The target is an O-acetyl-ADP-ribose deacetylase from Planctomycetota, or possibly one domain of it. Its binding site consists of several loops, some bearing aromatic side chains, and one face of a neighbouring helix.

Target sequence: MQINIQVGDVLEVAADVLISTANPWLNLSGGVNGAILSAVGPPIQEELHAHLRSQGISSVPAGTVVQSSSGNLPFDCILHAVAIDPFYDSTVDLVRHTVVTALELAIKAGATTISTPTLATGYGPMSIADFGTAVAPLASESRFDGLSLTIVVRSEEHRSELSEAISVAQTQT

Starting minibinder, 77 residues: ENYGIEQLRENADFYEEAYEIYSDEDYVELLIPQMEARIEVAEAYGKKKKNLSEEQREELEEVIEYAEELLERLKSQ

The two are predicted to dock like this:
Amino acid sequence: MQINIQVGDVLEVAADVLISTANPWLNLSGGVNGAILSAVGPPIQEELHAHLRSQGISSVPAGTVVQSSSGNLPFDCILHAVAIDPFYDSTVDLVRHTVVTALELAIKAGATTISTPTLATGYGPMSIADFGTAVAPLASESRFDGLSLTIVVRSEEHRSELSEAISVAQTQT
Amino acid sequence: ENYGIEQLRENADFYEEAYEIYSDEDYVELLIPQMEARIEVAEAYGKKKKNLSEEQREELEEVIEYAEELLERLKSQ
Repeated sequence: MQINIQVGDVLEVAADVLISTANPWLNLSGGVNGAILSAVGPPIQEELHAHLRSQGISSVPAGTVVQSSSGNLPFDCILHAVAIDPFYDSTVDLVRHTVVTALELAIKAGATTISTPTLATGYGPMSIADFGTAVAPLASESRFDGLSLTIVVRSEEHRSELSEAISVAQTQT
Repeated sequence: ENYGIEQLRENADFYEEAYEIYSDEDYVELLIPQMEARIEVAEAYGKKKKNLSEEQREELEEVIEYAEELLERLKSQ
């Protein structure tokens, strides 16, 4: 899998699918989720709540990924990745597992290009470097060959931090 | 450090807005158990975080009260 890093707004970086950071209640509140709700309105929120209702549950476990439509955003669909628990806590292993689940769903959807923010770094305990440590091993996994993952960060400082963390993690394996 | 308190307020504001927009009975039935679970998490958070300042504890209590008032409004419909 090719890992790319860009500075910008993840909602403007076109790809086959977007991975979005999500909470266990699948509410589009704050951060990237709030930006999605502002850009495309209630229909995506209604899809996520319909998913919960169809399963007879009020929340999903950490590590869950749920697909929705994307409205007028430049993606075929959105993969809502729950990389945090109800206390907004996480680990490198949980983030990695959640990204793996999202990438498997992207493959099933016929996607080859994926855009993502860093997960669990806004409303969670992960640093930019921790996210890099989580995803770096996935680049060499044969099941993800032919995928292009673009990680979108908000600043050049975050880009440099993430690039260094991925490079260090890859040289240590 | 007050990340959990800010997120609770944002979530309560989200539920209030959703109730105003989606006063459909189907959405109210989903929102009630979510509000109940988040209030329980907020109460557990206050008990687990030994290092909260008095000001942070007061802010947490305010957010819980706000969420409880909204929950009572949802249940009355």

The binder's first helix runs past target Tyr123, Tyr88 and the loop from Asn27 to Ser29. Its second helix meets target His49, Leu52 and Arg53, then continues over Ser58, Trp25, Pro86 and Phe87. All structures and outcomes here are computed, and none has been measured. Each design is made from the working design, meaning the best so far, and is compared with it.

The first design combines A37E, A44L and K48R, and its predicted interface is better than the starting one. Binder Ala37 only grazes target Trp25, whereas Glu37 reaches far enough to hydrogen-bond with Trp25, Ser58 and Ser59. Leu44 keeps the contact with target Phe87, and Arg48 now rests on that ring too. The hydrogen bonds are a plausible source of the gain, though the mutations are not tested separately. All three are carried forward.

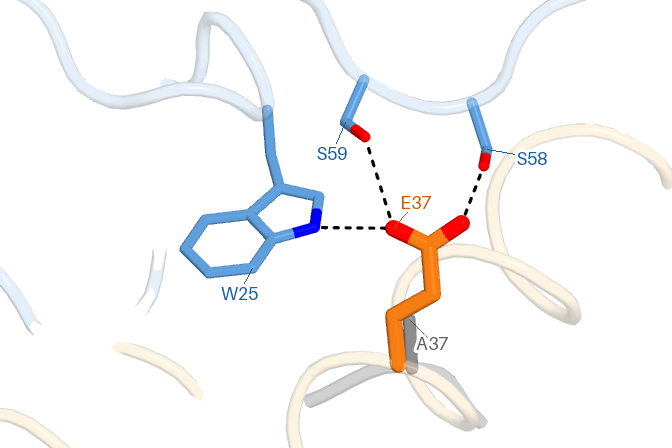
A37E beside target Trp25, Ser58 and Ser59, with the old side chain in gray, the new one in orange and target residues in blue. These views use one predicted model apiece and draw its polar contacts as dashes; the text goes by what most predictions agree on, which may be fewer bonds.

With G4V, Y27S and R38S, predicted affinity improves. Val4 supplies a side chain where glycine has none and lies against target Tyr88. The serines give up hydrogen bonds and packing, as Tyr27 no longer holds target His49 and Arg38 no longer holds Tyr88 and Trp25. Elsewhere, binder Tyr3 gains a hydrogen bond to the Tyr88 backbone. A design can thus shed contacts and still improve, and this becomes the working design.

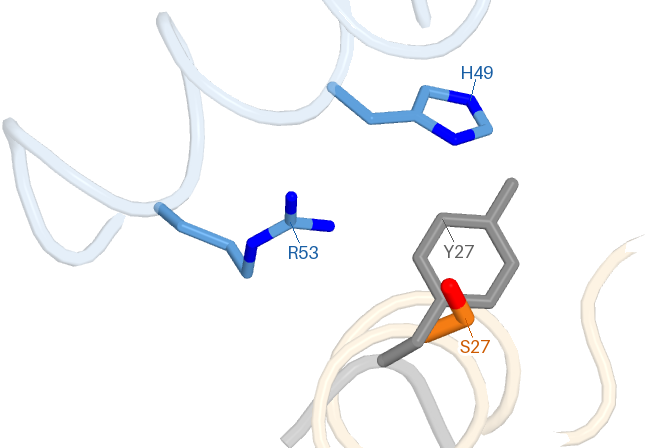
Y27S with target His49 and Arg53.

The set L8I, Y15W and L44F is predicted to hurt binding severely. In the working design, Leu8 brushes target Tyr88, Tyr15 hydrogen-bonds to Asn27, and Leu44 leans on Phe87. The variant cannot be placed reliably on the target, so there are no new contacts to explain the loss. The set is discarded.

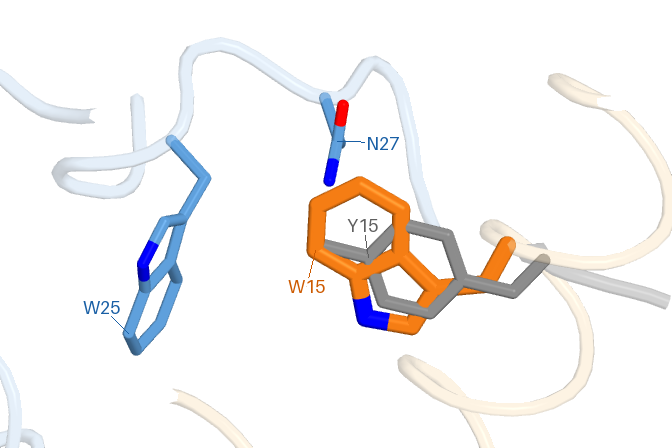
Y15W laid onto the earlier design's pose, near target Trp25 and Asn27.

L8K alone greatly reduces modelled engagement with the target, and no dependable binding arrangement emerges. Although binder Leu8 hardly meets target Tyr88, its position clearly matters. A charged lysine may be poorly accommodated beside that ring, or may disturb the binder's own packing. Leucine stays.

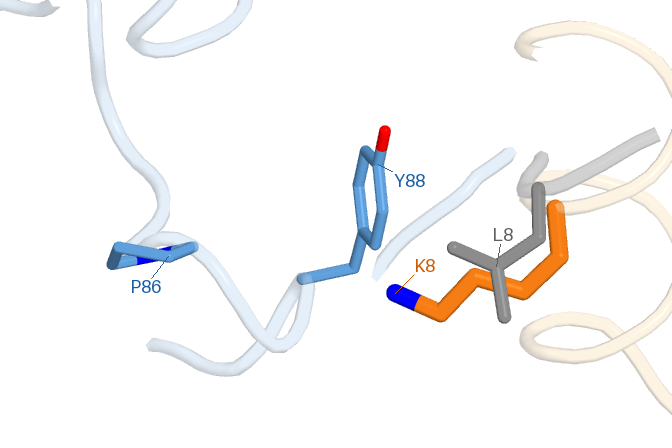
L8K laid onto the earlier design's pose, near target Pro86 and Tyr88.

The expected effect of Y15N, Q34T and E37Y on affinity is strongly detrimental. Asn15 keeps the hydrogen bond to target Asn27, but the second helix changes considerably. Gln34 bonds to Asn27 and to the backbone of target Trp25 and Ser58, while the shorter Thr34 merely touches Trp25. Tyr37 trades the glutamate's hydrogen bonds for packing against Trp25, Ser59 and Pro86. Dismantling this polar network probably contributes to the loss, and the mutations are dropped.

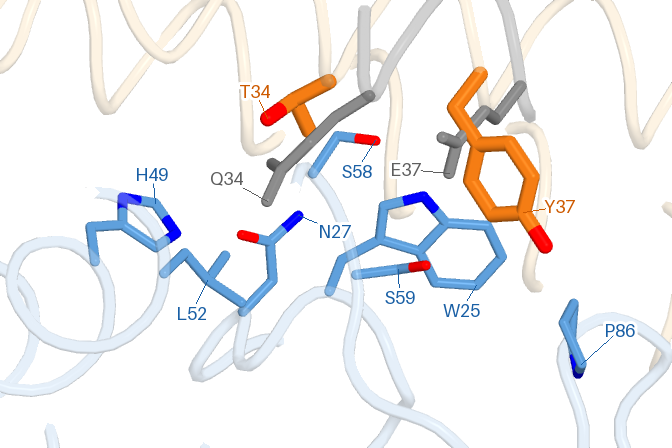
Q34T and E37Y among target Trp25, Asn27, Ser58, Ser59 and Pro86.

For Q7L, Y22L and L30R, the predicted interface is worse than that of the working design. Leu7 still meets target Tyr88 and Tyr123, but Leu22, in the binder's loop, loses the tyrosine's packing against Pro42 and Gln45. Arg30 leaves the leucine's place on target His49, Leu52 and Ser58 and sits near Arg53, where like charges may repel. None is kept.

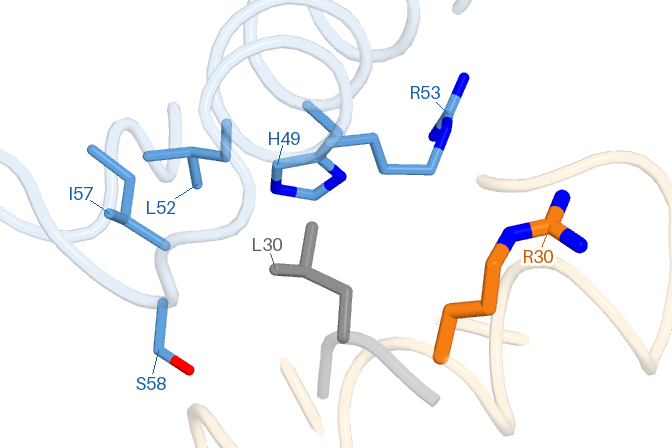
L30R with target His49, Leu52, Arg53 and Ser58.

With E10L, F14S, Y22N and L30N, predicted affinity is badly compromised. Binder Glu10 normally hydrogen-bonds to target Tyr123, and Phe14 spreads across Asn27, Leu28, Ser29, Gln45 and His49. Putting small polar residues at binder positions 14, 22 and 30 plausibly strips away much of the packing, although the variant has no trustworthy placement to confirm this. The working design stands.

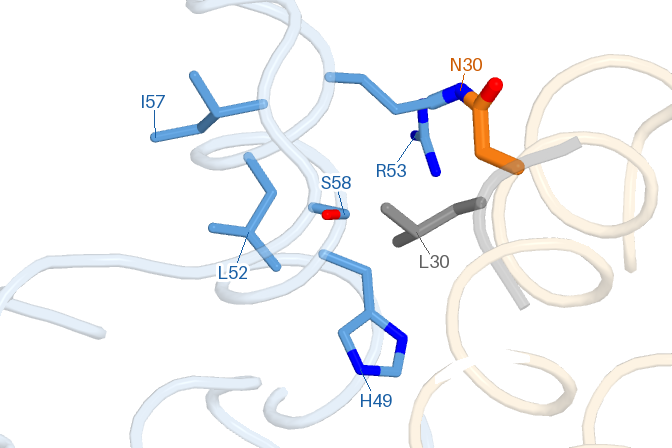
L30N with target His49, Leu52, Arg53 and Ser58.

Together, E10Y, F14R and L44F seem to hurt predicted binding greatly. They alter the binder's contacts with target Tyr123, the Asn27 loop and Phe87, respectively, and the resulting complex is too uncertain to interpret. Arginine may be a poor substitute for the nonpolar ring of Phe14, but either accompanying mutation could be responsible. All are set aside.

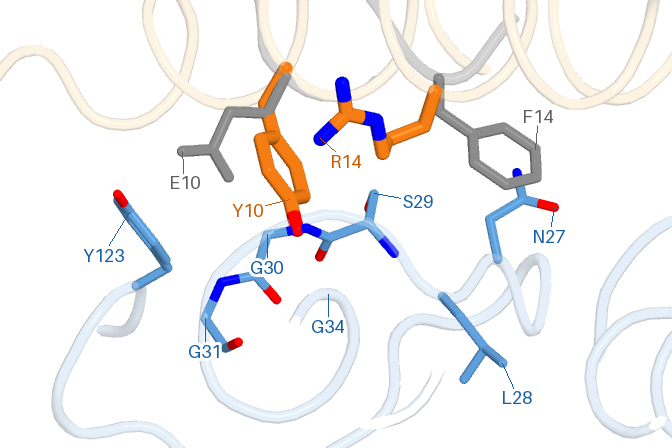
F14R and E10Y laid onto the earlier design's pose, near target Asn27, Leu28, Ser29 and Tyr123.

F14L, D26N, E37Q and V41A reduce modelled engagement relative to the working design. Leu14 retains target Asn27 and Ser29 but loses Leu28, Gln45 and His49. Gln37 hydrogen-bonds to Trp25 and Ser59 but no longer to Ser58. Ala41 meets target Phe87 and Tyr88 in place of Pro86 and Phe87, and Asn26 stays at the fringe of Arg53. Several partial losses may be adding up, and the design is not retained.

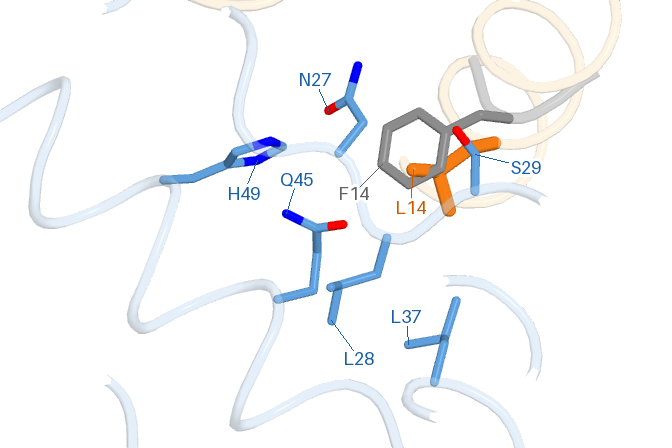
F14L with target Asn27, Leu28, Ser29, Gln45 and His49.

The expected effect of L8F, I21V, L31F and Q34R on affinity is highly detrimental. Binder positions 8, 21 and 31 have little or no target contact before or after. Arg34, however, turns to hydrogen-bond with target His49, abandoning the glutamine's bonds to Trp25, Asn27 and Ser58, while binder Leu30 loses Leu52 and Ser58. As with threonine at position 34, loss of the glutamine network is the leading suspect. The set is dropped.

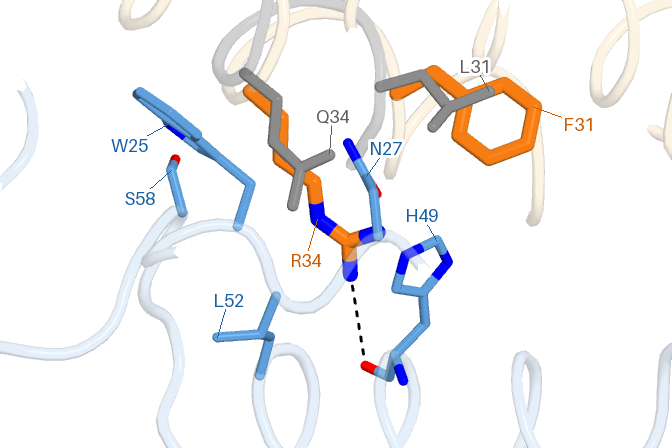
Q34R and L31F with target Trp25, Asn27, His49, Leu52 and Ser58.

Y3P, N11D and V41I give a worse predicted interface than the working design. Binder Tyr3 bonds to the backbone of target Tyr88 and covers Tyr123 through Pro125, whereas Pro3 touches only Tyr123. Asp11 preserves the hydrogen bonds to target Ser29 and Tyr88. The larger Ile41 adds contact with Trp25, while nearby binder Glu37 loses its bond to Ser58. The cost could lie in either helix, and the working design is unchanged.

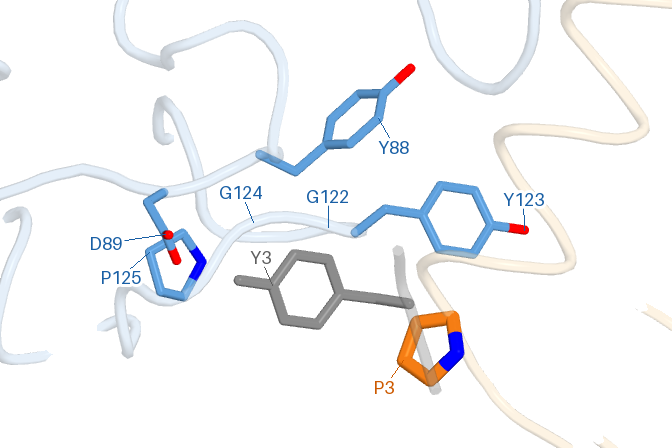
Y3P with target Tyr88, Tyr123, Gly124 and Pro125.

With V4Y, E10T, N11W and V41D, predicted affinity falls sharply, and the binder finds no convincing position on the target. Tryptophan may be too bulky where Asn11 bridges target Ser29 and Tyr88, and Asp41 brings a charge to where valine meets nonpolar Pro86 and Phe87. The contacts of Val4 with Tyr88 and Glu10 with Tyr123 are also at stake, so the cause remains open. Nothing is carried forward.

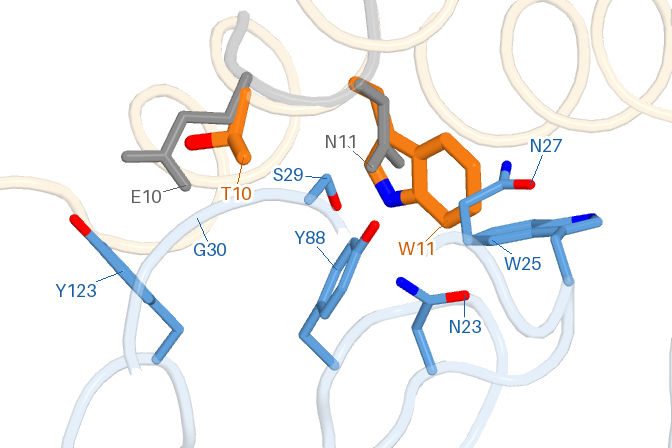
N11W and E10T laid onto the earlier design's pose, near target Asn27, Ser29, Tyr88 and Tyr123.

N11T, Y15N and L30F are predicted to hurt binding. Thr11 loses the hydrogen bonds to target Ser29 and Tyr88, and Asn15 this time makes no lasting contact with Asn27. Phe30 stays on target His49 and Leu52 but exchanges Ser58 for Arg53. Weaker polar anchoring of the first helix is one possible explanation. These mutations are also left behind.

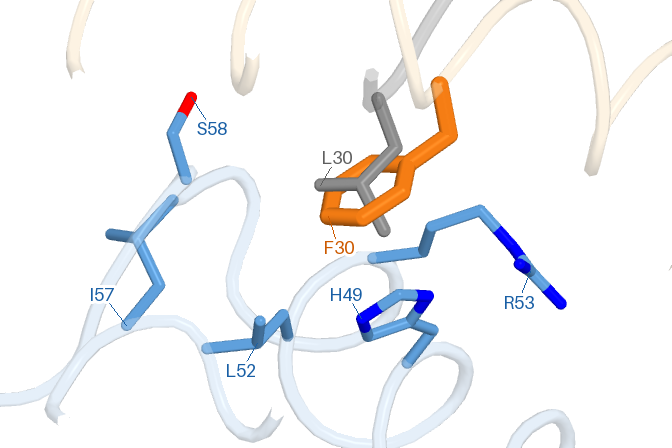
L30F with target His49, Leu52, Arg53 and Ser58.

L8F on its own improves modelled engagement. Phe8 settles against target Tyr88, which leucine only brushes, and binder Asn11 shifts its hydrogen bonding from Ser29 and Tyr88 to Asn27. Taken with the lysine result, this suggests that position 8 benefits from a nonpolar side chain large enough to reach the tyrosine ring. Notice that the same mutation appeared earlier alongside Q34R, so a poor combination can conceal a useful change. Phe8 joins the working design.

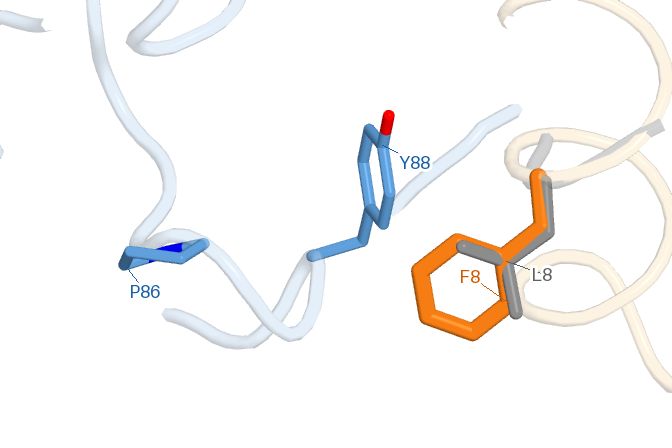
L8F with target Pro86 and Tyr88.

The expected effect of E10K, E29A and Y66E on affinity is strongly detrimental, with no reliable complex to inspect. Of the original residues, only Glu10 contacts the target steadily, through its hydrogen bond to Tyr123. Glu29 in the second helix and Tyr66 in the third might matter to the binder's own fold, but the contacts cannot settle this. The set is rejected.

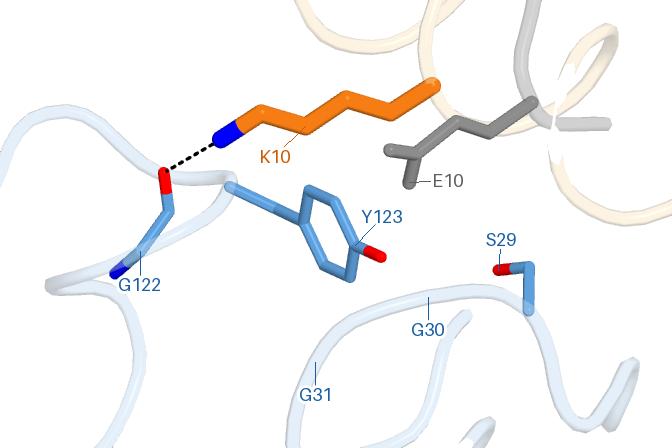
E10K with target Ser29, Gly30 and Tyr123.

For N11D, Y22F and A42W, the predicted interface is better than that of the working design. Asp11 leaves target Asn27 and restores the hydrogen bonds to Ser29 and Tyr88, whose hydroxyl groups are natural partners for a carboxylate. Phe22 sits against target Pro42 and Gln45, which Tyr22 by now only skims, and binder Ile21 also reaches Pro42. Trp42 has no steady target contact, and binder Tyr15 loses its bond to Asn27. All three mutations are kept, with the credit undivided.

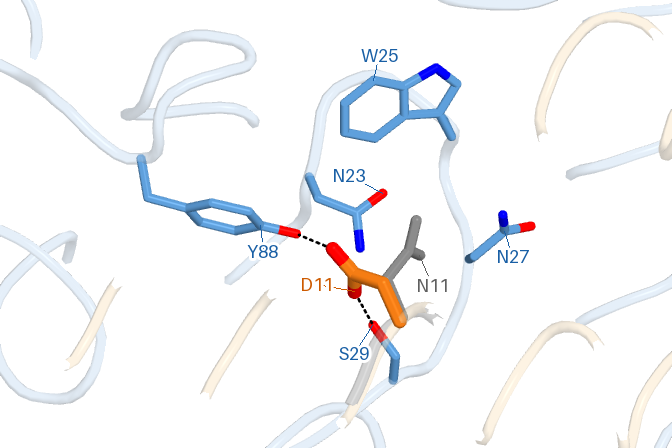
N11D with target Asn27, Ser29 and Tyr88.

With Y3P, E10K, D26E and P33A, predicted affinity improves. Asp26 simply touches target Arg53, whereas the longer Glu26 forms a salt bridge with it. The other mutations give up contacts: Pro3 keeps only target Tyr123, Lys10 loses the bond to Tyr123 and grazes Ser29 and Gly30, and Ala33 loosens from Ser58. Meanwhile, binder Val4 gains contact with Tyr123. The salt bridge may offset the losses, but it is not tested alone. Y3P and E10K, both seen in less favorable combinations, are evidently tolerated here, and all four are kept.

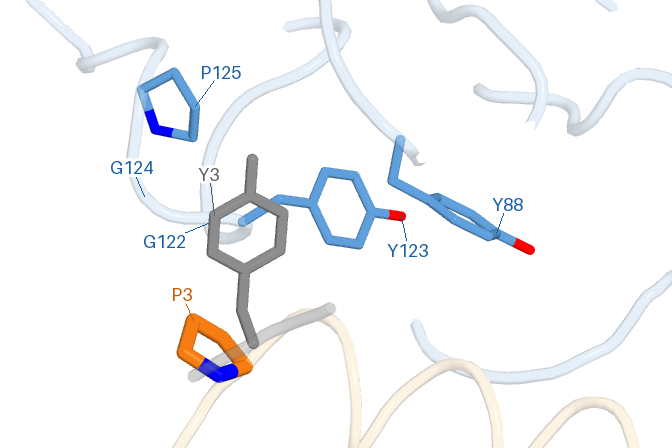
Y3P with target Tyr88, Gly122, Tyr123, Gly124 and Pro125.

This last design is the best overall. Its interface is modelled with confidence and is predicted to be far better than the starting one.

Final sequence: ENPVIEQFRKDADFYEEAYEIFSDEESVELLIAQMEESIEVWELYGKRKKNLSEEQREELEEVIEYAEELLERLKSQ

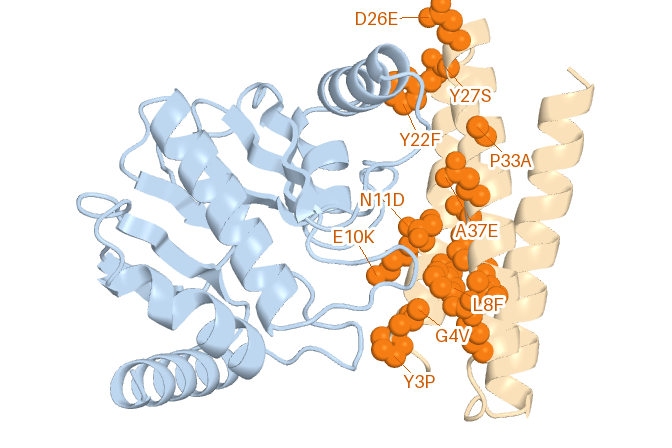
The final complex, with the target in pale blue, the binder in pale orange and side chains that differ from the start as orange spheres.

On the binder's first helix and the loop after it, the predictions favor nonpolar packing around a small polar anchor. Phenylalanine at position 8, against target Tyr88, is the only gain isolated by a single mutation. Combined changes support valine at 4 near target Tyr123, phenylalanine at 14 across the Asn27 loop, and an aromatic ring at 22 against Pro42. Position 11 suits a compact hydrogen-bond acceptor, aspartate or asparagine, within reach of target Ser29 and Tyr88.

On the second helix, they favor Gln34 and Glu37 hydrogen-bonding around target Trp25 and Ser58. Flanking this pair are Leu30 on target His49 and Leu52, an acidic residue at 26 that can reach Arg53, and aliphatic Val41 and Leu44 on Phe87.

The predictions argue against lysine at binder position 8 and, less directly, against shrinking or charging Phe14, replacing Gln34 or Glu37, putting tryptophan at 11, or placing a positive charge beside target Arg53.